The target is a response regulator transcription factor from Alteromonadaceae, possibly a single domain of it.

Target sequence: MRILLVDDDPTIIEVFEMHIQHYYKDCFICSATNGIEALEMCRDNTFDLVLTDGKMPKMDGVELSKELKEINYSGVIILLTGYHEMNDGSNLEEFGIAKVLLKPVKLEDVRACIDLVRDKLSSNRQN

Starting nanobody, numbered sequentially along the chain: EVQLVESGGGVVQPGGSLRLSCVASRIILSDYWIAWYRQTPGNQRDWLATILEDGSIYYADSVKGRFTVSRDNAKNTVYLQMNSLRPEDTALYYCRDLWFDYWGQGTLVTVSS

Here is the predicted structure of the unmutated complex.
């Protein structure tokens, strides 16, 4: 399973990488610090899951999600956002966002998202 | 408004120990990712350690084995225990909330003979 972490904060990226690798030894994890870098990586690579922060310089997480939707990107897009940035139900399907996780984010919710994507990959093999 | 306040800094001899505290207003720290950083004049802030909401703790290699993070939920406080202090540990120490980017004002640690 291939995961892209998108956040302009290197501490958040490093902590997510360490935590996810602890629970998911088989996951391949890449990171990007803004939406432009993330979009370029997605054009060159197939990621099963994109975890993106909402606020970032250059291209934010919502803009990234819209760009990925326009190219029919196969990866699941999950947005991490604060209460005042973006709320649940606001045009998620139009933006290509599968789910929003509200800050402060619980790690069990992140793992649940990873598990859901792994289950979808396993189900696709059965079909 | 959310405020983080560090305390426990001071002057200590090389080889000594010091415990810093980070107390928050208007948030429950155990729901957040709380990180410790330090800064010397003219340099960027260096990450030291982070405690996650589930109690997991991650350390920078530079302090692993000497510094320990803990949390007391009843006191809404995160601690940084610093042992075997060296003169190069002299810095302004900050706690930070990683989700909403709130910083304390810092507490000064001076390690000198």

None of these binders has been made or tested, so all structures and binding effects are computed predictions.

Problem: Assess whether the p.Glu53Pro+p.Tyr58Trp variant is predicted to gain or lose affinity for the target.

Solution: It is predicted to lose a great deal. In the starting binder's CDR2, Glu53 lies against target Lys106 and Leu107 and hydrogen-bonds to the Leu107 backbone. Binder Tyr58 covers target Val15, Met18 and His19, hydrogen-bonding to the histidine. The variant cannot be placed reliably, so neither substitution can be singled out.

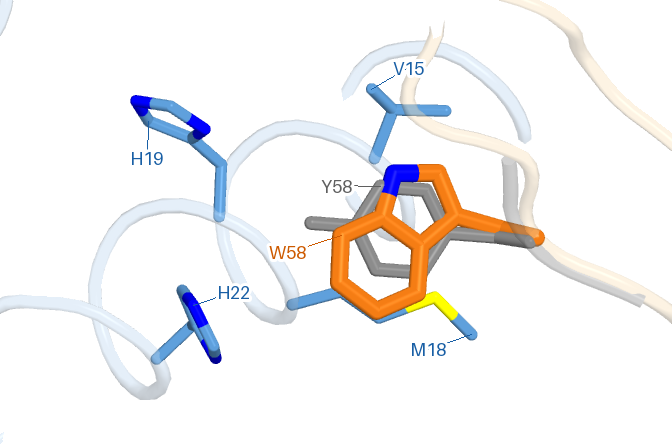
p.Tyr58Trp beside target Val15, Met18, His19 and His22, with the old side chain gray, the new one orange and target residues blue. Each close-up shows one of several predicted models, with close polar atoms joined by dashes; some don't hold up in repeat predictions, and the text doesn't count them.

Problem: Does p.Tyr58Phe+p.Arg96Lys leave the target bound more firmly than the running best does?

Solution: No, less firmly, the prediction says. Lys96 in CDR3 preserves the salt bridge to target Asp9, although binder Asp101 now sits near that like charge. Phe58, lacking the hydroxyl, loses the hydrogen bond and keeps only target Met18. Either change could contribute.

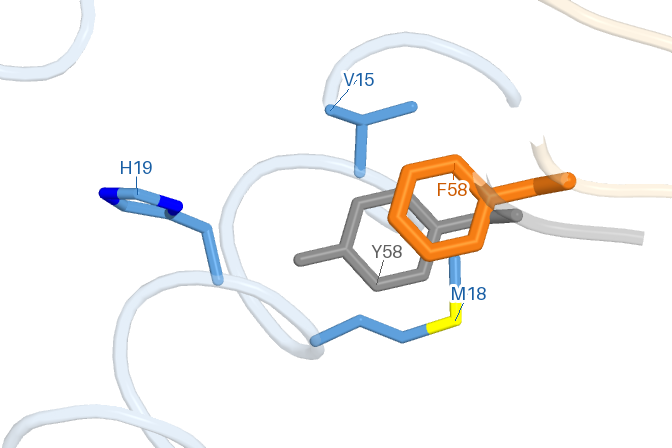
p.Tyr58Phe with target Val15, Met18 and His19.

Problem: Explain what p.Glu53Asp+p.Trp99Phe does to binding.

Solution: It is predicted to impair binding severely. Trp99 in CDR3 spans a largely hydrophobic patch of target Ile12, Phe16, Leu80, Lys103, Pro104 and Val105. A smaller ring may underfill it, and Asp53 has less reach than glutamate, but no dependable complex emerges to check either idea.

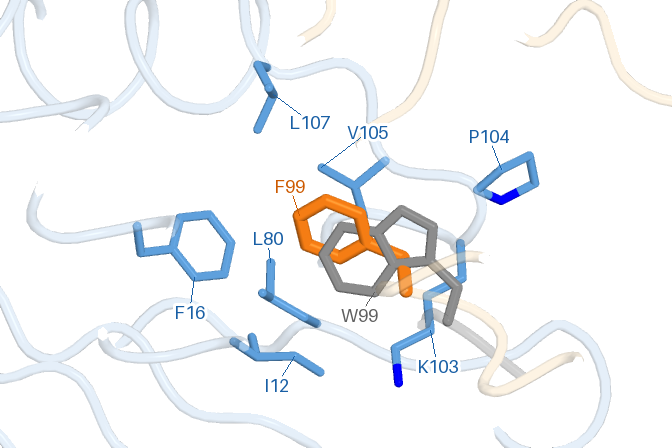
p.Trp99Phe amid target Ile12, Phe16, Leu80 and Lys103 to Val105.

Problem: Tighter or looser binding after p.Glu53Asp+p.Asp54Tyr?

Solution: Much looser, as modelled. Both original CDR2 residues rest against target Leu107, and with them replaced the binder's position is uncertain. Asp53 now features in two heavy losses, though never alone. The starting binder remains the running best.

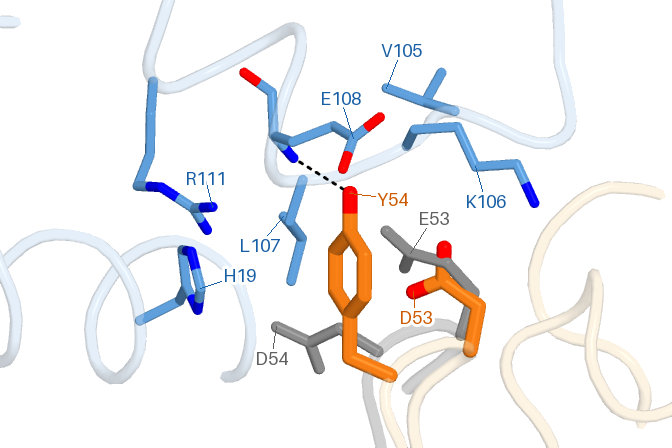
p.Glu53Asp+p.Asp54Tyr near target His19, Lys106, Leu107 and Arg111.

Problem: Does p.Tyr32Asn+p.Phe100Tyr undermine what the running best already does well?

Solution: No, it is predicted to build on it, and becomes the running best. Asn32 in CDR1 meets target Pro104, as tyrosine did. In CDR3, Phe100 lay against target Gly82, Lys103 and Pro104, whereas Tyr100 only grazes Pro104. These contacts do not explain the gain.

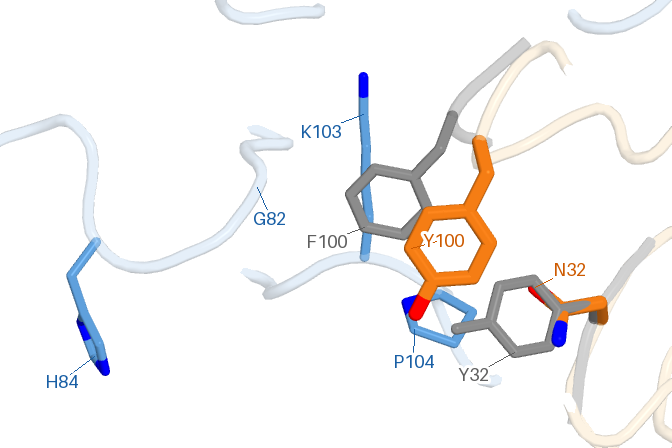
p.Tyr32Asn+p.Phe100Tyr with target Gly82, His84, Lys103 and Pro104.

Problem: What does p.Ser56Gly+p.Tyr100Val do to the strength of the complex?

Solution: It weakens the modelled complex. Binder Ser56 brushed target His19 and Tyr100 brushed target Pro104; neither smaller replacement holds any contact. Light touches may matter, or glycine may loosen CDR2.

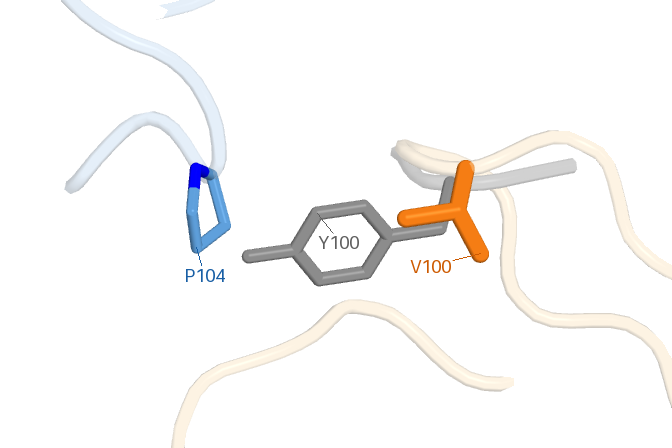
p.Tyr100Val near target Pro104.

Problem: Is the p.Glu53Leu+p.Asp54His variant expected to gain or lose affinity?

Solution: It is expected to lose heavily. Leu53 keeps target Lys106 but gives up Leu107 and its backbone hydrogen bond. His54 drops aspartate's faint contacts with target His19, Leu107 and Arg111, along with a charge that may suit the arginine. A new hydrogen bond from binder Trp33 to the target's Val105 backbone does not make up the difference.

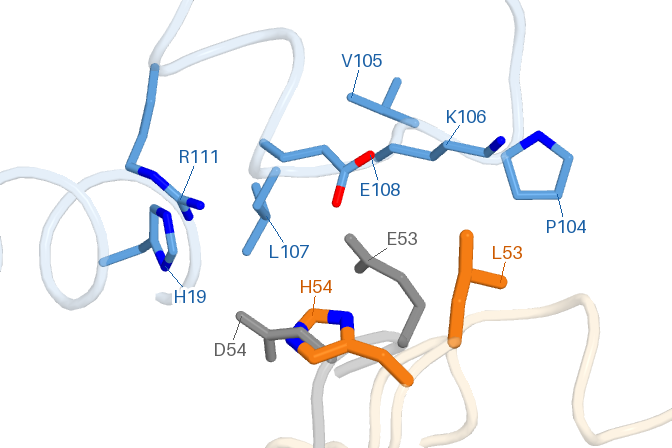
p.Glu53Leu+p.Asp54His near target His19, Lys106, Leu107 and Arg111.

Problem: Would p.Thr50Val+p.Glu53Ile hold the target more firmly than the running best does?

Solution: Yes, more firmly by prediction, and both substitutions carry forward. Val50 in CDR2 still meets target Val15, with a methyl replacing threonine's hydroxyl, plausibly a better match for a hydrophobic neighbor. Ile53 only skims target Pro104, Val105 and Lys106, so glutamate's hydrogen bond appears dispensable. Binder Trp33 gains a hydrogen bond to the target's Val105 backbone, and framework Trp47 gains one to target Glu14. The credit cannot be divided.

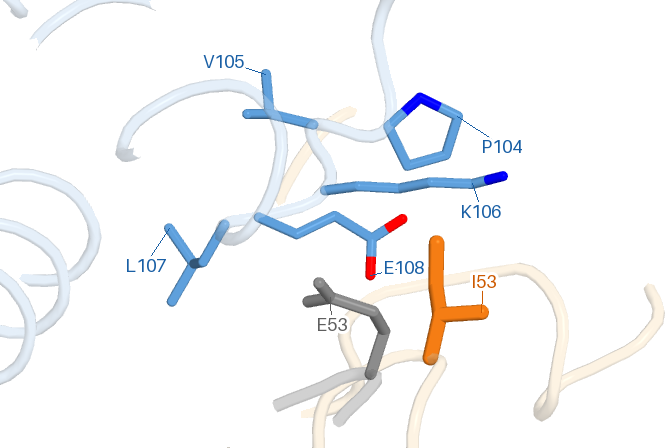
p.Glu53Ile alongside target Pro104 to Glu108.

Problem: Explain how p.Asn32Tyr+p.Ile57Gln affects binding.

Solution: It greatly impairs predicted binding. Restored Tyr32 leans on target Pro104 more fully than Asn32 now does, while CDR2 position 57 stays clear of the target with either residue. The contacts leave this loss unexplained.

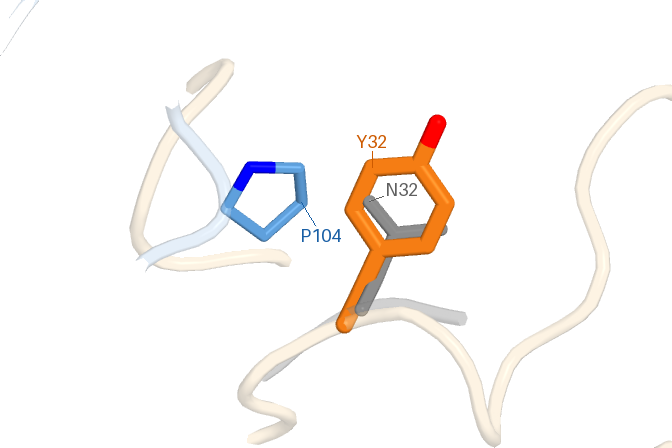
p.Asn32Tyr beside target Pro104.

Problem: Is binding tighter or looser after p.Leu52Val?

Solution: Tighter, as computed, making this the running best. Both side chains at this CDR2 position meet target Leu107, and binder Trp47 actually loses its hydrogen bond to target Glu14. Perhaps the shorter valine fits more comfortably while staying hydrophobic.

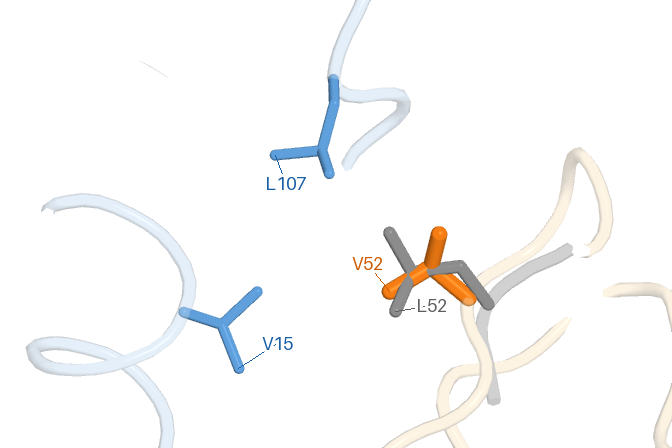
p.Leu52Val with target Val15 and Leu107.

Problem: Does p.Val52Ser undermine the running best's hold on the target?

Solution: Yes, it is expected to. Ser52 scarcely reaches target Leu107, and binder Ile53 slips off target Pro104. Trp47 regains its hydrogen bond to the target without rescuing the design. Position 52 seems to need a compact side chain that still offers a hydrophobic surface.

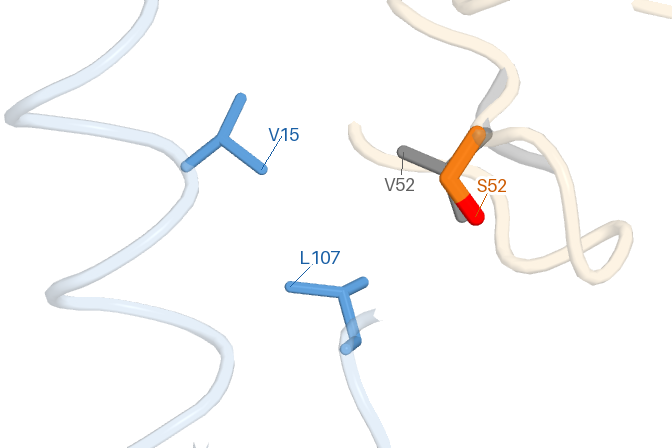
p.Val52Ser with target Val15 and Leu107.

Problem: What does p.Ile53Gln+p.Tyr58Asp do to the strength of the complex?

Solution: It weakens it sharply in the prediction. Gln53 keeps target Lys106 and trades Pro104 for a hydrogen bond to the Val105 backbone. Asp58 retains only target Met18, abandoning tyrosine's contacts with Val15, His19 and Leu107. A small charged group on this mostly nonpolar surface is the likelier cause, though it is not isolated.

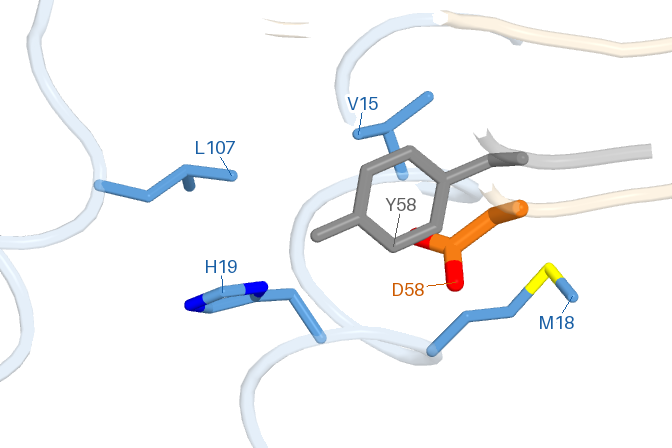
p.Tyr58Asp with target Val15, Met18, His19 and Leu107.

Problem: Assess whether p.Ile53Thr+p.Arg96Phe raises or lowers the predicted affinity.

Solution: The predicted affinity falls. Thr53 just grazes target Val105 and Lys106, where isoleucine sat against Pro104 and Lys106. Uncharged Phe96 cannot form the salt bridge to target Asp9, and binder Asp54 ends up near target Glu108, a like charge. Poorer packing and electrostatics may both count.

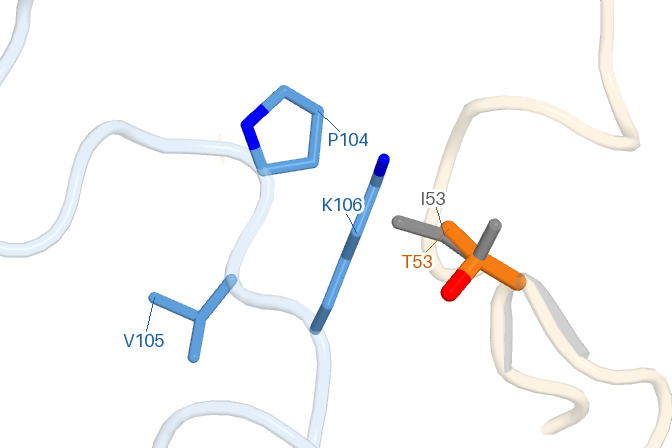
p.Ile53Thr near target Pro104, Val105 and Lys106.

Problem: Is the target bound more firmly with p.Tyr58Leu+p.Leu98Pro than with the running best?

Solution: No, far less firmly, according to the model. Leu58 keeps target Val15 and Met18 but loses Leu107 and the His19 hydrogen bond. In CDR3, Pro98 keeps target Ile12 but loses leucine's contact with Thr11, and may distort the loop. Both changes leave less of the target's helix covered.

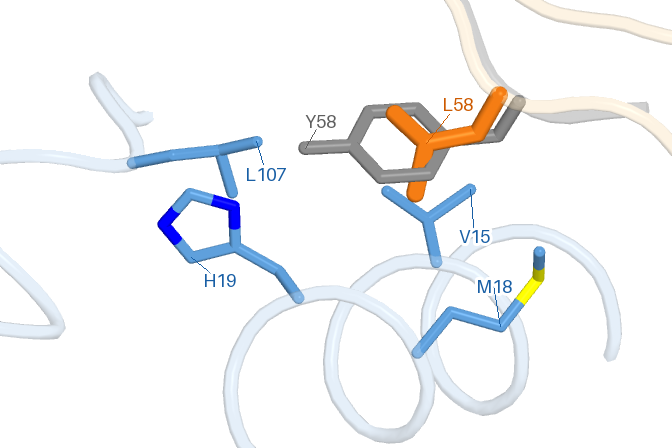
p.Tyr58Leu with target Val15, Met18, His19 and Leu107.

Problem: Explain the effect of p.Trp33Ala+p.Arg96Lys on binding.

Solution: It is predicted to impair binding badly. Trp33 in CDR1 covers target Val15, Phe16, Val105 and Leu107 and hydrogen-bonds to the Val105 backbone; alanine does none of this. Lys96 this time hardly reaches target Asp9. Removing the large ring probably costs most, but the substitutions come together.

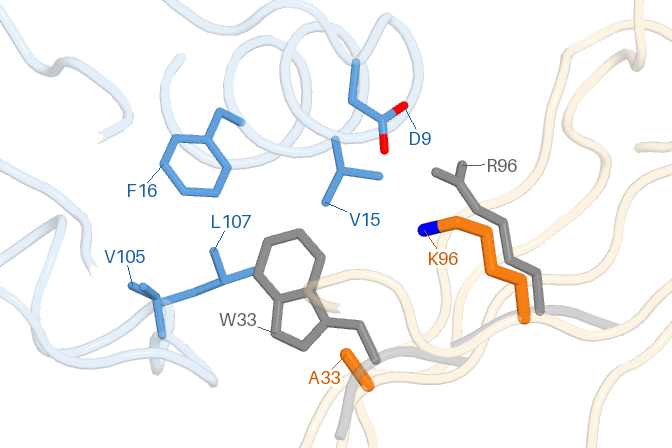
p.Trp33Ala+p.Arg96Lys with target Asp9, Val15, Phe16, Val105 and Leu107.

Problem: Does p.Val50Ser make binding tighter or looser?

Solution: Much looser, by prediction. Val50 sat against target Val15, whereas Ser50 only brushes Thr11 and Val15, and binder Leu98 loses target Ile12. This lone substitution suggests that position 50 needs nonpolar bulk, which may also support neighboring contacts.

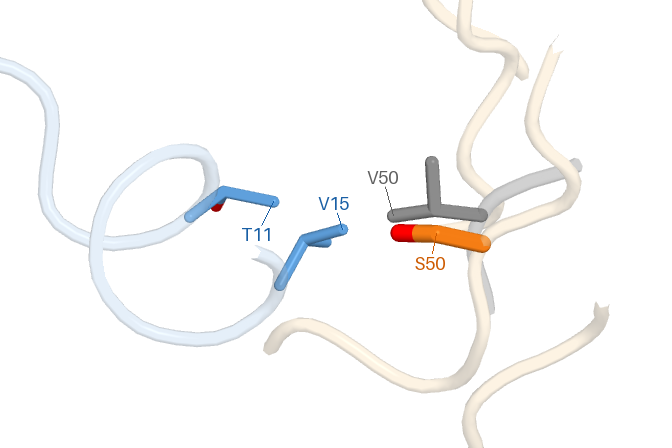
p.Val50Ser with target Thr11 and Val15.

The best design overall carries p.Tyr32Asn+p.Thr50Val+p.Leu52Val+p.Glu53Ile+p.Phe100Tyr. It is predicted to bind far better than the starting nanobody, with a confidently modelled interface.

Final sequence: EVQLVESGGGVVQPGGSLRLSCVASRIILSDNWIAWYRQTPGNQRDWLAVIVIDGSIYYADSVKGRFTVSRDNAKNTVYLQMNSLRPEDTALYYCRDLWYDYWGQGTLVTVSS

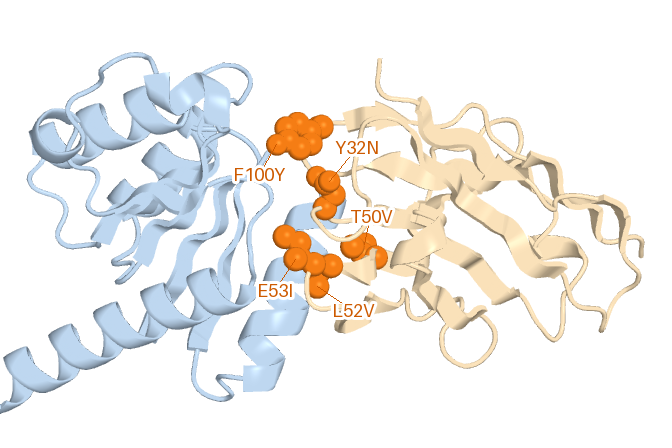
The final complex, with the target pale blue, the binder pale orange and side chains that differ from the start as orange spheres.

The predictions favor a binder that covers the target's helical face from Thr11 to His19, its Lys103 to Lys106 loop and the adjoining Leu107. Binder Trp33 and Trp99 bridge helix and loop with large rings, while Tyr58 combines an aromatic surface with a hydrogen bond to target His19. Binder Arg96 supplies a positive charge for target Asp9, Leu98 covers target Thr11 and Ile12, and framework Tyr37 and Trp47 also engage Thr11. Every design altering binder position 33, 58, 96, 98 or 99 fares worse, though each includes a second substitution.

The cleanest evidence favors compact hydrophobic side chains in CDR2: Val50 against target Val15 and Val52 against target Leu107. Binder Ile53, Asn32 and Tyr100, all near target Pro104, are favored only as members of pairs. The predictions argue against serine at 50 or 52, shrinking the tryptophans, replacing Tyr58, or accepting a new hydrogen bond at the price of hydrophobic fit.